# Designing a minibinder against methylenetetrahydrofolate reductase

How can a small protein satisfy the backbone hydrogen bonds of a strand, cover the greasy side chains beside it and accommodate a rim of charged ones? That is the problem at this site on methylenetetrahydrofolate reductase from Fusobacteriales.

Target sequence: MKNKVEAGTDFLTSQMFFDNDIFIKFKEKAEKLDIKVPLVAGIMPVTNAKQIKRIIELSKCSVPQKLDKLLEKYGDNPESMKKAGIMYASEQIIELLAYGIKGIHIYTMNKPEIAKEIMKNIEFAR

Starting binder: SNYTIDEMKEFLSSGVLEVEANGLYFEIDPPDPDADLDEYSEEEIIELFNGFMELFDEVREMFLRQ

This is the structural model for those sequences.
């Protein structure tokens, strides 16, 4: 859990997740406990199959079947994996915004072009 | 304003870009934990840093123009 104080505001930033239901259930629990600190969803675009498999191993994140199939199909093609990962992360963010989540943290792994494409994809939902 | 190569590397290894607008809050986290920026040329560092600065400007334009 990460706290950040900015103009008198603390934030709770989640660890990354690939299944939005994990974060949505976390949000529901926080609401039941009357926790009013803003929540920020940590989104890791899955654009490099080898790197993300290592990160999944270290973090022990759940991997939805949908993501697992993308990794299986496209993981050996860097350009396809990059495009598939951008779309997956964009869809995660769009759904979270629709659920009323207001804070998004994007892990770019020193690849600003990935974040640029994601931000373009979600611009309509602002 | 101008940045030194060392300042650019510090941003790329431990910085974050924050954008808040229209009730939304975005953090864009540059670091790649597997990267060794000391193995990058100065030209590569500058190009990567400028990529993030351009991204920051574009995101601000997308979200502050409402």
């Amino acid at each position: 859990m990460k706290n950040k104080v900015e103009a008198g505001t603390d934030f709770l930033t989640s660890q990354m997740f690939f299944d939005n239901d994990i974060f949505i259930k976390f949000k529901e629990k926080a609401e039941k406990l009357d926790i009013k600190v803003p929540l920020v969803a940590g989104i890791m675009p899955v654009t490099n199959a080898k790197q993300i498999k290592r990160i999944i191993e270290l973090s022990k994140c759940s991997v939805p079947q949908k993501l697992d199939k993308l990794l299986e199909k496209y993981g050996d093609n860097p350009e396809s994996m990059k495009k598939a990962g951008i779309m997956y992360a964009s869809e995660q963010i769009i759904e979270l915004l629709a659920y009323g989540i207001k804070g998004i943290h994007i892990y770019t792994m020193n690849k600003p072009e990935i974040a640029k494409e994601i931000m373009k994809n979600i611009e309509f939902a602002r | 304003s101008n940045y030194t190569i060392d300042e650019m590397k510090e941003f790329l290894s431990s910085g974050v870009l924050e954008v808040e607008a229209n009730g939304l809050y975005f953090e864009i986290d540059p670091p790649d934990p597997d990267a060794d920026l000391d193995e990058y040329s100065e030209e590569e560092i500058i190009e990567l840093f400028n990529g993030f600065m351009e991204l920051f400007d574009e995101v601000r334009e997308m979200f502050l123009r409402q």

All structures and binding effects here are computed, not measured, and may be mistaken.

The binder's second strand pairs with a target strand, the following loop runs past target Met109 and Asn110, and its second helix lies against a target helix. Each new design is made from the best so far, called the working design. Mutated residues always belong to the binder, and the partners they touch belong to the target.

## The paired strand and the adjoining loop

Phe26, on the second strand, rests against the target's Ile104, Met119 and Ile122. What happens on changing Phe26 to Glu?

The design ranks far lower, and Phe26 stays. No reliable bound arrangement emerges, probably because a carboxylate among these hydrophobic side chains would give up water without gaining a polar partner.

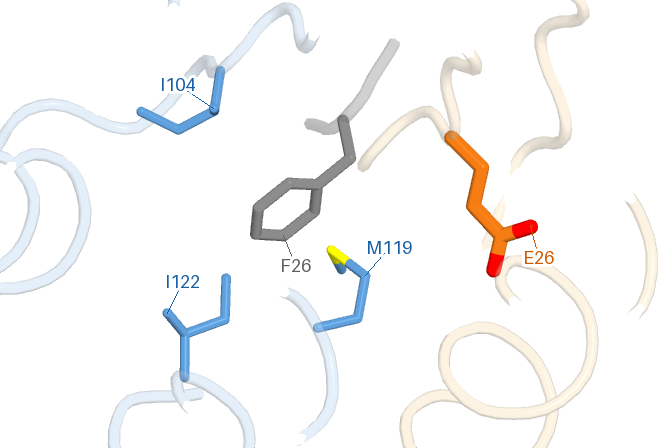
Phe26 to Glu, overlaid on the earlier pose near target Ile104, Met119 and Ile122, with the old side chain gray, the new orange and target residues blue. These views use one predicted model apiece and draw its polar contacts as dashes; the text counts only contacts that most of the models share.

Strand residue Ile28 grazes Ile106, Thr108 and Ala115. The backbone of loop residue Pro30 hydrogen-bonds to Thr108, Met109 and Asn110, and helical Glu58 forms a salt bridge with Lys116. How do Ile28 to Lys, Pro30 to Arg and Glu58 to Asp fare together?

The calculation strongly disfavors them, and none is kept. The binder has no dependable placement. Lysine in largely nonpolar surroundings is a plausible cause, but it is not tested alone.

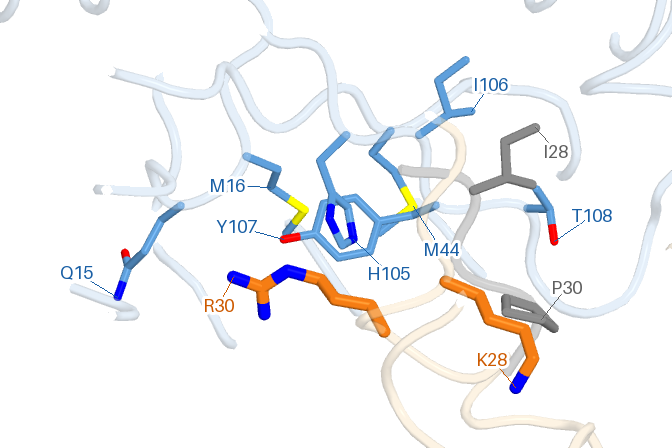
Pro30 to Arg and Ile28 to Lys, overlaid on the earlier pose near target Ile106, Tyr107 and Thr108.

In the loop, Asp34 hydrogen-bonds to target Gln51 and pairs with the charge of target Arg54. What does Asp34 to Thr do?

The ranking is about the same, so Asp34 remains. Threonine touches Arg54 without either polar interaction, and binder Pro30 loses its bond to Met109. These links may gain little over contact with water.

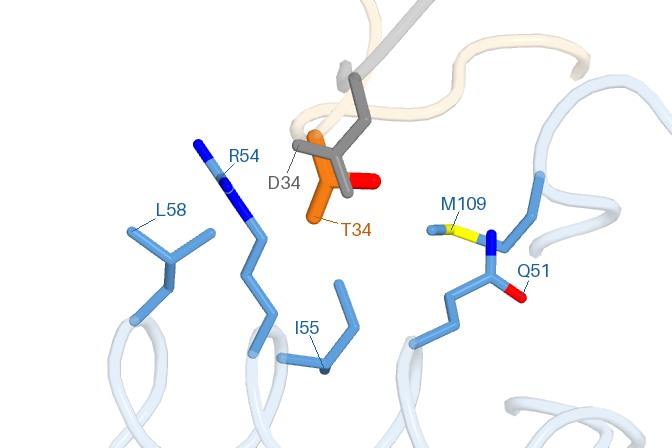
Asp34 to Thr, beside target Gln51 and Arg54.

## Around target Asn110 and along the strands

Phe52, on the second helix, lies against Thr108, Asn110 and Pro112. How does Phe52 to Ile compare?

It is far inferior by the score and is dropped. Isoleucine reaches only Pro112. Elsewhere, binder Ile28 gains contact with Met119, while binder Asp32 loses its hydrogen bond to Gln51. The broad ring seems to cover a surface that a shorter, branched side chain cannot span.

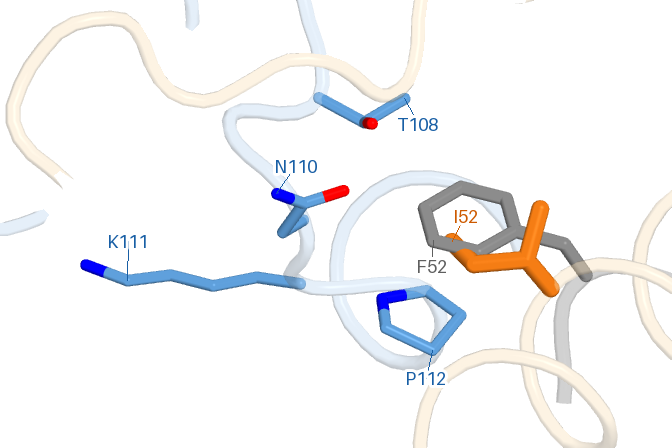
Phe52 to Ile, with target Thr108, Asn110 and Pro112.

Loop residue Leu37 only brushes Asn110. What follows from Leu37 to Phe?

The modelled interaction gets weaker, and leucine stays. The ring makes no more contact than before, and the bonds from binder Pro30 to Met109 and binder Asp32 to Gln51 disappear. The extra bulk may disturb the loop.

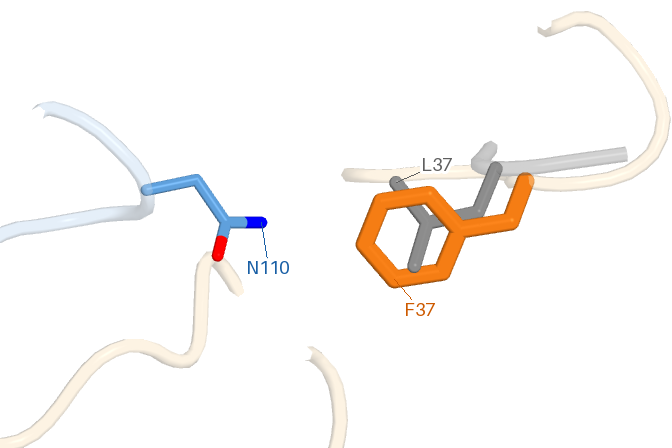
Leu37 to Phe, near target Asn110.

Strand residue Tyr25 contacts target Phe11, Val40 and Gly103. In the loop, Pro30 makes its backbone bonds and Ala35 skims Asn110. What comes of Tyr25 to Leu, Pro30 to Lys and Ala35 to Gly?

The set is expected to reduce affinity and is discarded. Leu25 keeps the strand pairing but packs only against Phe11, Lys30 lacks the Met109 bond, and Gly35 has no lasting contact. Binder Glu54 gains a salt bridge to Lys116, while binder Asp32, Met62 and Phe63 lose contacts. Reduced aromatic coverage and a looser loop could both contribute.

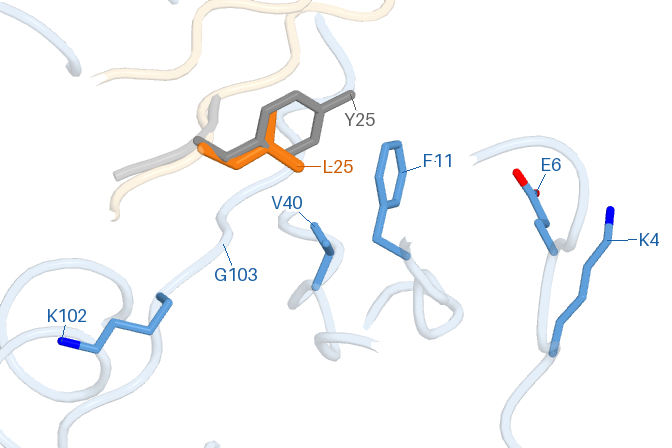
Tyr25 to Leu, with target Phe11, Val40 and Gly103.

Along the helix, Phe52 covers Thr108, Asn110 and Pro112, Leu55 meets Pro112, Ala115 and Lys116, and Glu58 pairs with Lys116. What is the effect of Phe52 to Arg, Leu55 to Val and Glu58 to Gln?

This design ranks much lower and is set aside. No convincing complex is predicted. Adding charge to the helix's hydrophobic face while trimming its packing is a likely cause, though the mutations cannot be judged separately.

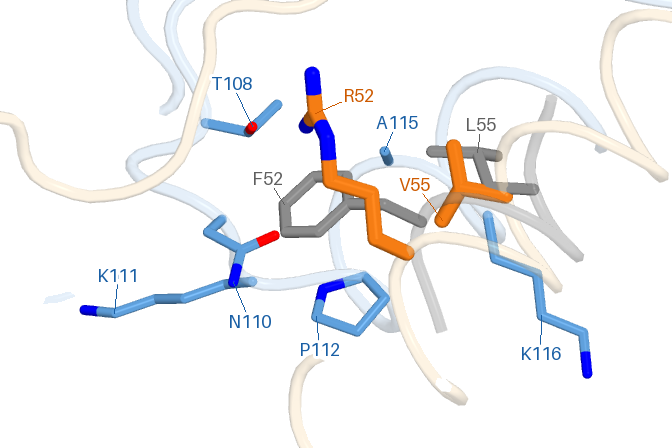
Leu55 to Val and Phe52 to Arg, with target Asn110, Pro112 and Lys116.

Glu18, on the first strand, has no regular partner on the target. Does Glu18 to Phe alter the ranking?

Hardly at all, so Glu18 is retained. The ring reaches target Lys4, but leaning on a flexible side chain at the rim probably offers little.

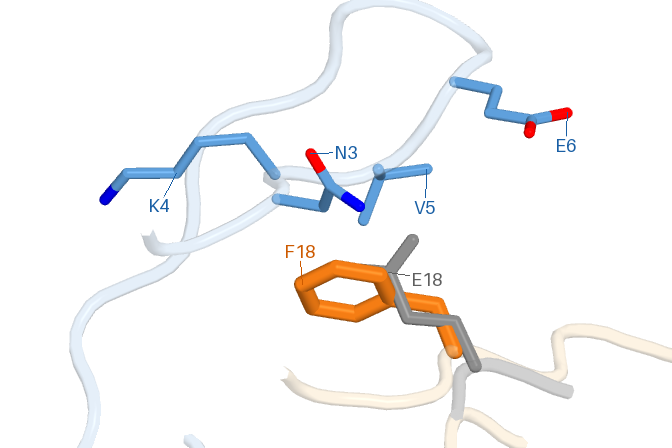
Glu18 to Phe, beside target Lys4.

Just beyond the paired strand, Pro30 bonds through its backbone to Thr108, Met109 and Asn110. What does Pro30 to Ala do by itself?

The calculation favors it, and it becomes the working design. Ala30 bonds to Thr108 and engages Asn110 more fully, while binder Pro31 takes over the backbone bond to Met109. The backbone of binder Leu12 also bonds to Asn110, although binder Asp29 loses its hydrogen bond to His105. Removing the proline ring frees a backbone NH and relaxes the chain, which may help the two loops fit together.

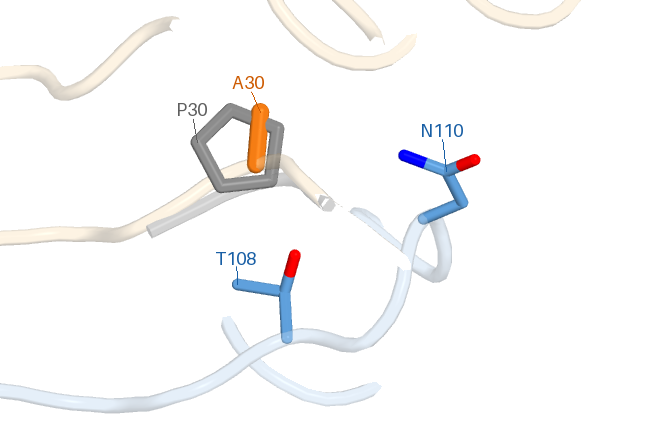
Pro30 to Ala, with target Thr108 and Asn110.

## The second helix and its neighboring strand

Gly51, within the helix, makes only glancing contact with Pro112. How does Gly51 to Ala fare?

It ranks about level with the working design and is not adopted. Alanine generally suits helices, but here it still only grazes Pro112. A new contact between binder Met62 and Arg126 brings no evident benefit.

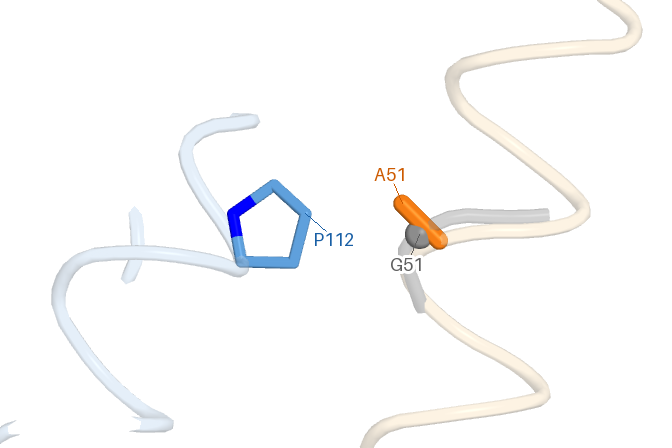
Gly51 to Ala, beside target Pro112.

One turn along, Leu55 sits against Pro112, Ala115 and Lys116. What happens with Leu55 to Phe?

The design is inferior by the score, so Leu55 stays. The ring keeps Ala115 and Lys116 but trades Pro112 for Met119, and binder Ile28 gains contact with Ile106. Leucine's shape may fit better between the helices.

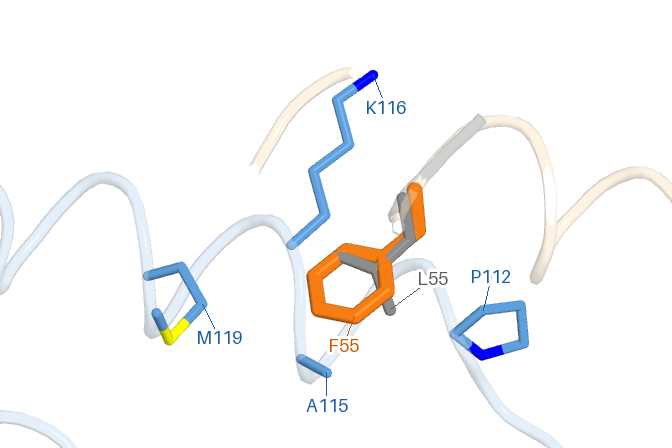
Leu55 to Phe, with target Pro112, Ala115, Lys116 and Met119.

Strand residue Leu24 touches Lys102 and Arg126, while Gly51 skims Pro112 and Leu55 presses against it. What results from Leu24 to Phe, Gly51 to Ile and Leu55 to Ile?

The modelled interaction gets much weaker, and the working design stands. Phe24 adds target Leu97, Ile51 still makes scant contact, and Ile55 exchanges Ala115 for Glu113. Binder Asp29 and Phe63 gain hydrogen bonds, but the bonds to Asn110 that arrived with Ala30 are lost. Two beta-branched residues may shift the helix, though no single cause is isolated.

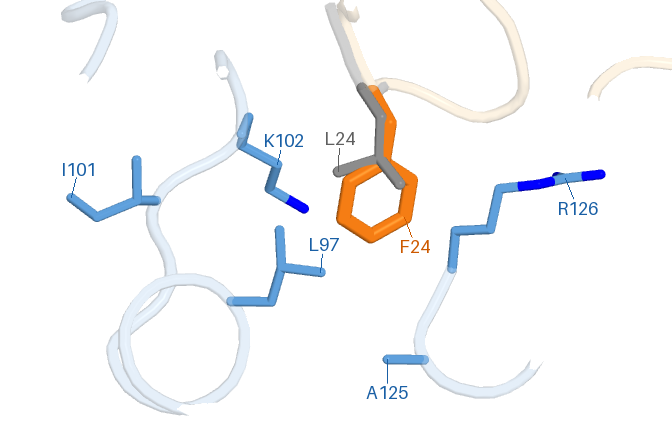
Leu24 to Phe, with target Leu97, Lys102 and Arg126.

Near the helix's end, Phe63 now touches Met119 and Arg126 only lightly. What does Phe63 to Tyr bring?

Predicted affinity is essentially unchanged, and the mutation is left out. Tyrosine hydrogen-bonds to the backbone of Met119 and Glu123 and packs against both, as well as Arg126. These added contacts do not explain the flat result.

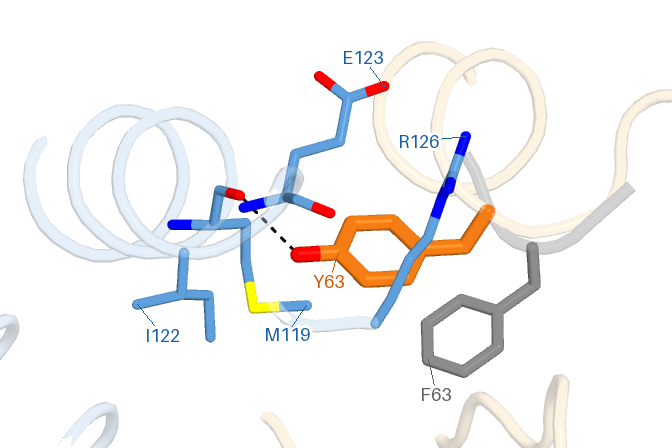
Phe63 to Tyr, with target Met119, Glu123 and Arg126.

Glu27 pairs with the backbone of Ile104 and Ile106 and hydrogen-bonds to His105. Ala30 bonds to Thr108 and Asn110, and Phe63 brushes Met119 and Arg126. How do Glu27 to Asp, Ala30 to Ser and Phe63 to Ala compare?

They are expected to reduce affinity greatly, and none carries forward. Asp27 keeps the same partners, and Ala63 only grazes Arg126. Binder Asp29 regains its His105 bond, while Asn110 loses its bond to binder Leu12 and part of its bonding to position 30. That loosening may matter, but the contacts hardly account for so large a drop.

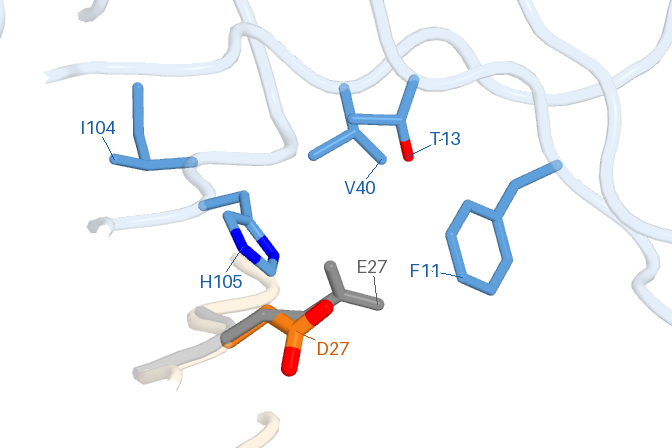
Glu27 to Asp, with target Ile104 and His105.

With Ala30 in place, Phe26 still nestles among Ile104, Met119 and Ile122. What does Phe26 to Glu do in this setting?

Again it is heavily disfavored by the calculation, and Phe26 stays. No trustworthy binding geometry appears, suggesting that the altered loop cannot offset a charge in this hydrophobic patch.

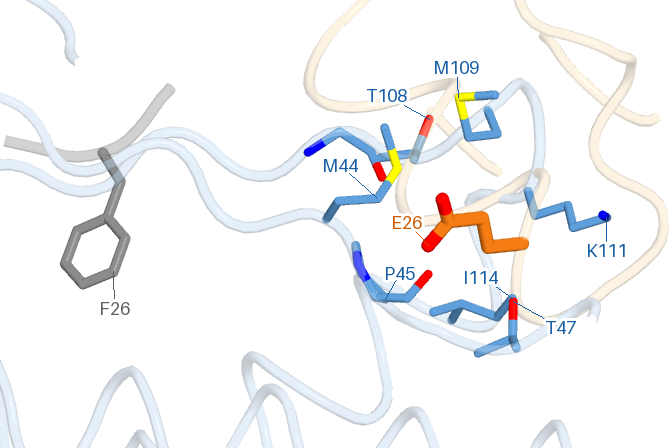
Phe26 to Glu, overlaid on the earlier pose with target Tyr107, Thr108 and Met109.

## The polar rim and the loop

Glu58 lies along target Lys116 and forms a salt bridge with it. Does Glu58 to Asp make a difference?

The two designs are about equal by the score, and Glu58 remains. Aspartate keeps the salt bridge but loses the packing, so side-chain length seems unimportant here.

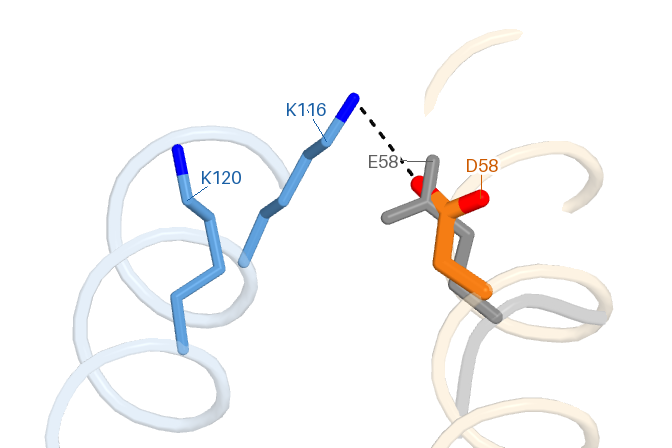
Glu58 to Asp, with target Lys116 and Lys120.

What about Glu58 to Val, which removes the charge facing Lys116?

The modelled interaction holds steady, and the working design is unchanged. Valine touches Lys116 without a salt bridge. The ion pair apparently contributes little, perhaps because water screens it.

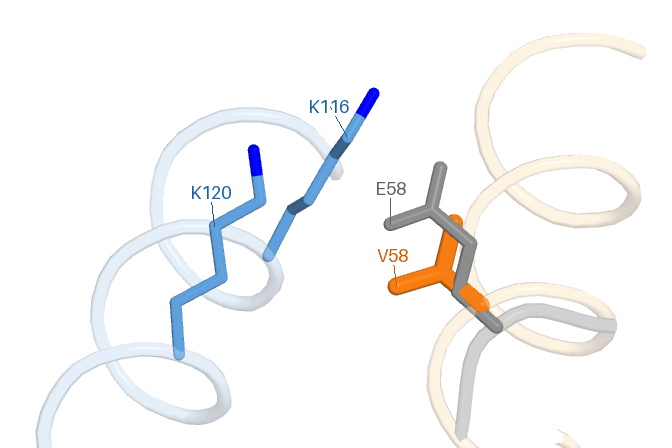
Glu58 to Val, with target Lys116 and Lys120.

Loop residue Asp32 rests on Met109 and Asn110, Leu37 grazes Asn110, and Phe63 lightly meets Met119 and Arg126. What follows from Asp32 to Tyr, Leu37 to Ile and Phe63 to Leu?

This design ranks higher and becomes the working design. Tyr32 lies against the same partners, while Ile37 only brushes Asn110 and Leu63 only brushes Arg126. Elsewhere in the binder, Tyr40 gains a hydrogen bond to Asn110, Ile28 packs against Ile106, and Met62 against Arg126. An aromatic ring may suit methionine better than a carboxylate does, but the gain belongs to the three mutations together.

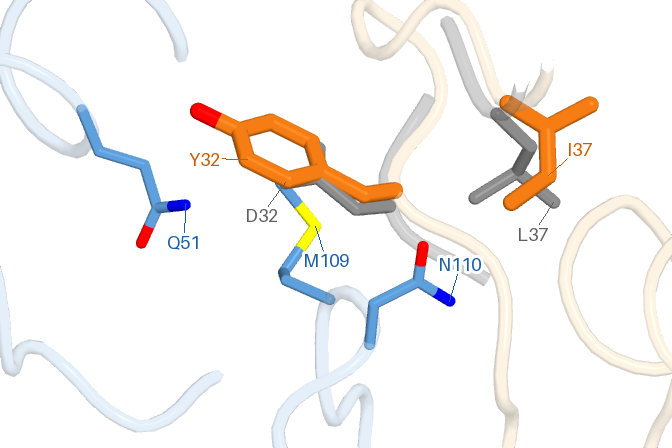
Asp32 to Tyr and Leu37 to Ile, with target Gln51, Met109 and Asn110.

## The whole interface

The best design carries Pro30 to Ala, Asp32 to Tyr, Leu37 to Ile and Phe63 to Leu. It ranks far higher than the start, and its interface is predicted with confidence.

Final binder: SNYTIDEMKEFLSSGVLEVEANGLYFEIDAPYPDADIDEYSEEEIIELFNGFMELFDEVREMLLRQ

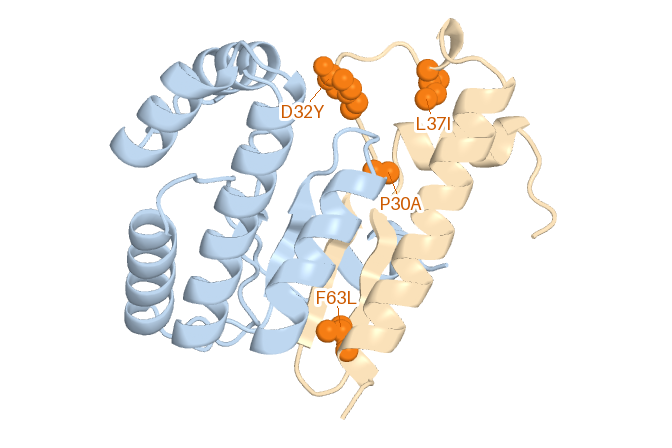
The final complex, with the target pale blue, the binder pale orange and side chains that differ from the start as orange spheres.

The predictions favor a binder whose residues 25 to 29 pair with the target's backbone, supported by well-fitted hydrophobic side chains. Phe26 covers Ile104, Met119 and Ile122, the ring of Phe52 spans Thr108, Asn110 and Pro112, and Leu55 fits against Pro112 and Ala115. Tyr25 may also help, though it is changed only alongside other residues.

In the loop, the predictions favor alanine over proline at position 30, along with hydrogen bonding to target Asn110. Tyr32, Ile37 and Leu63 are favored as a set. Binder positions 18, 34, 51, 58 and 63 tolerate the single mutations tried, so added rim contacts and salt bridges seem to count for little. The calculations argue against a negative charge at 26, a smaller branched side chain at 52, phenylalanine at 37 or 55, and combinations that loosen the bonding around Asn110.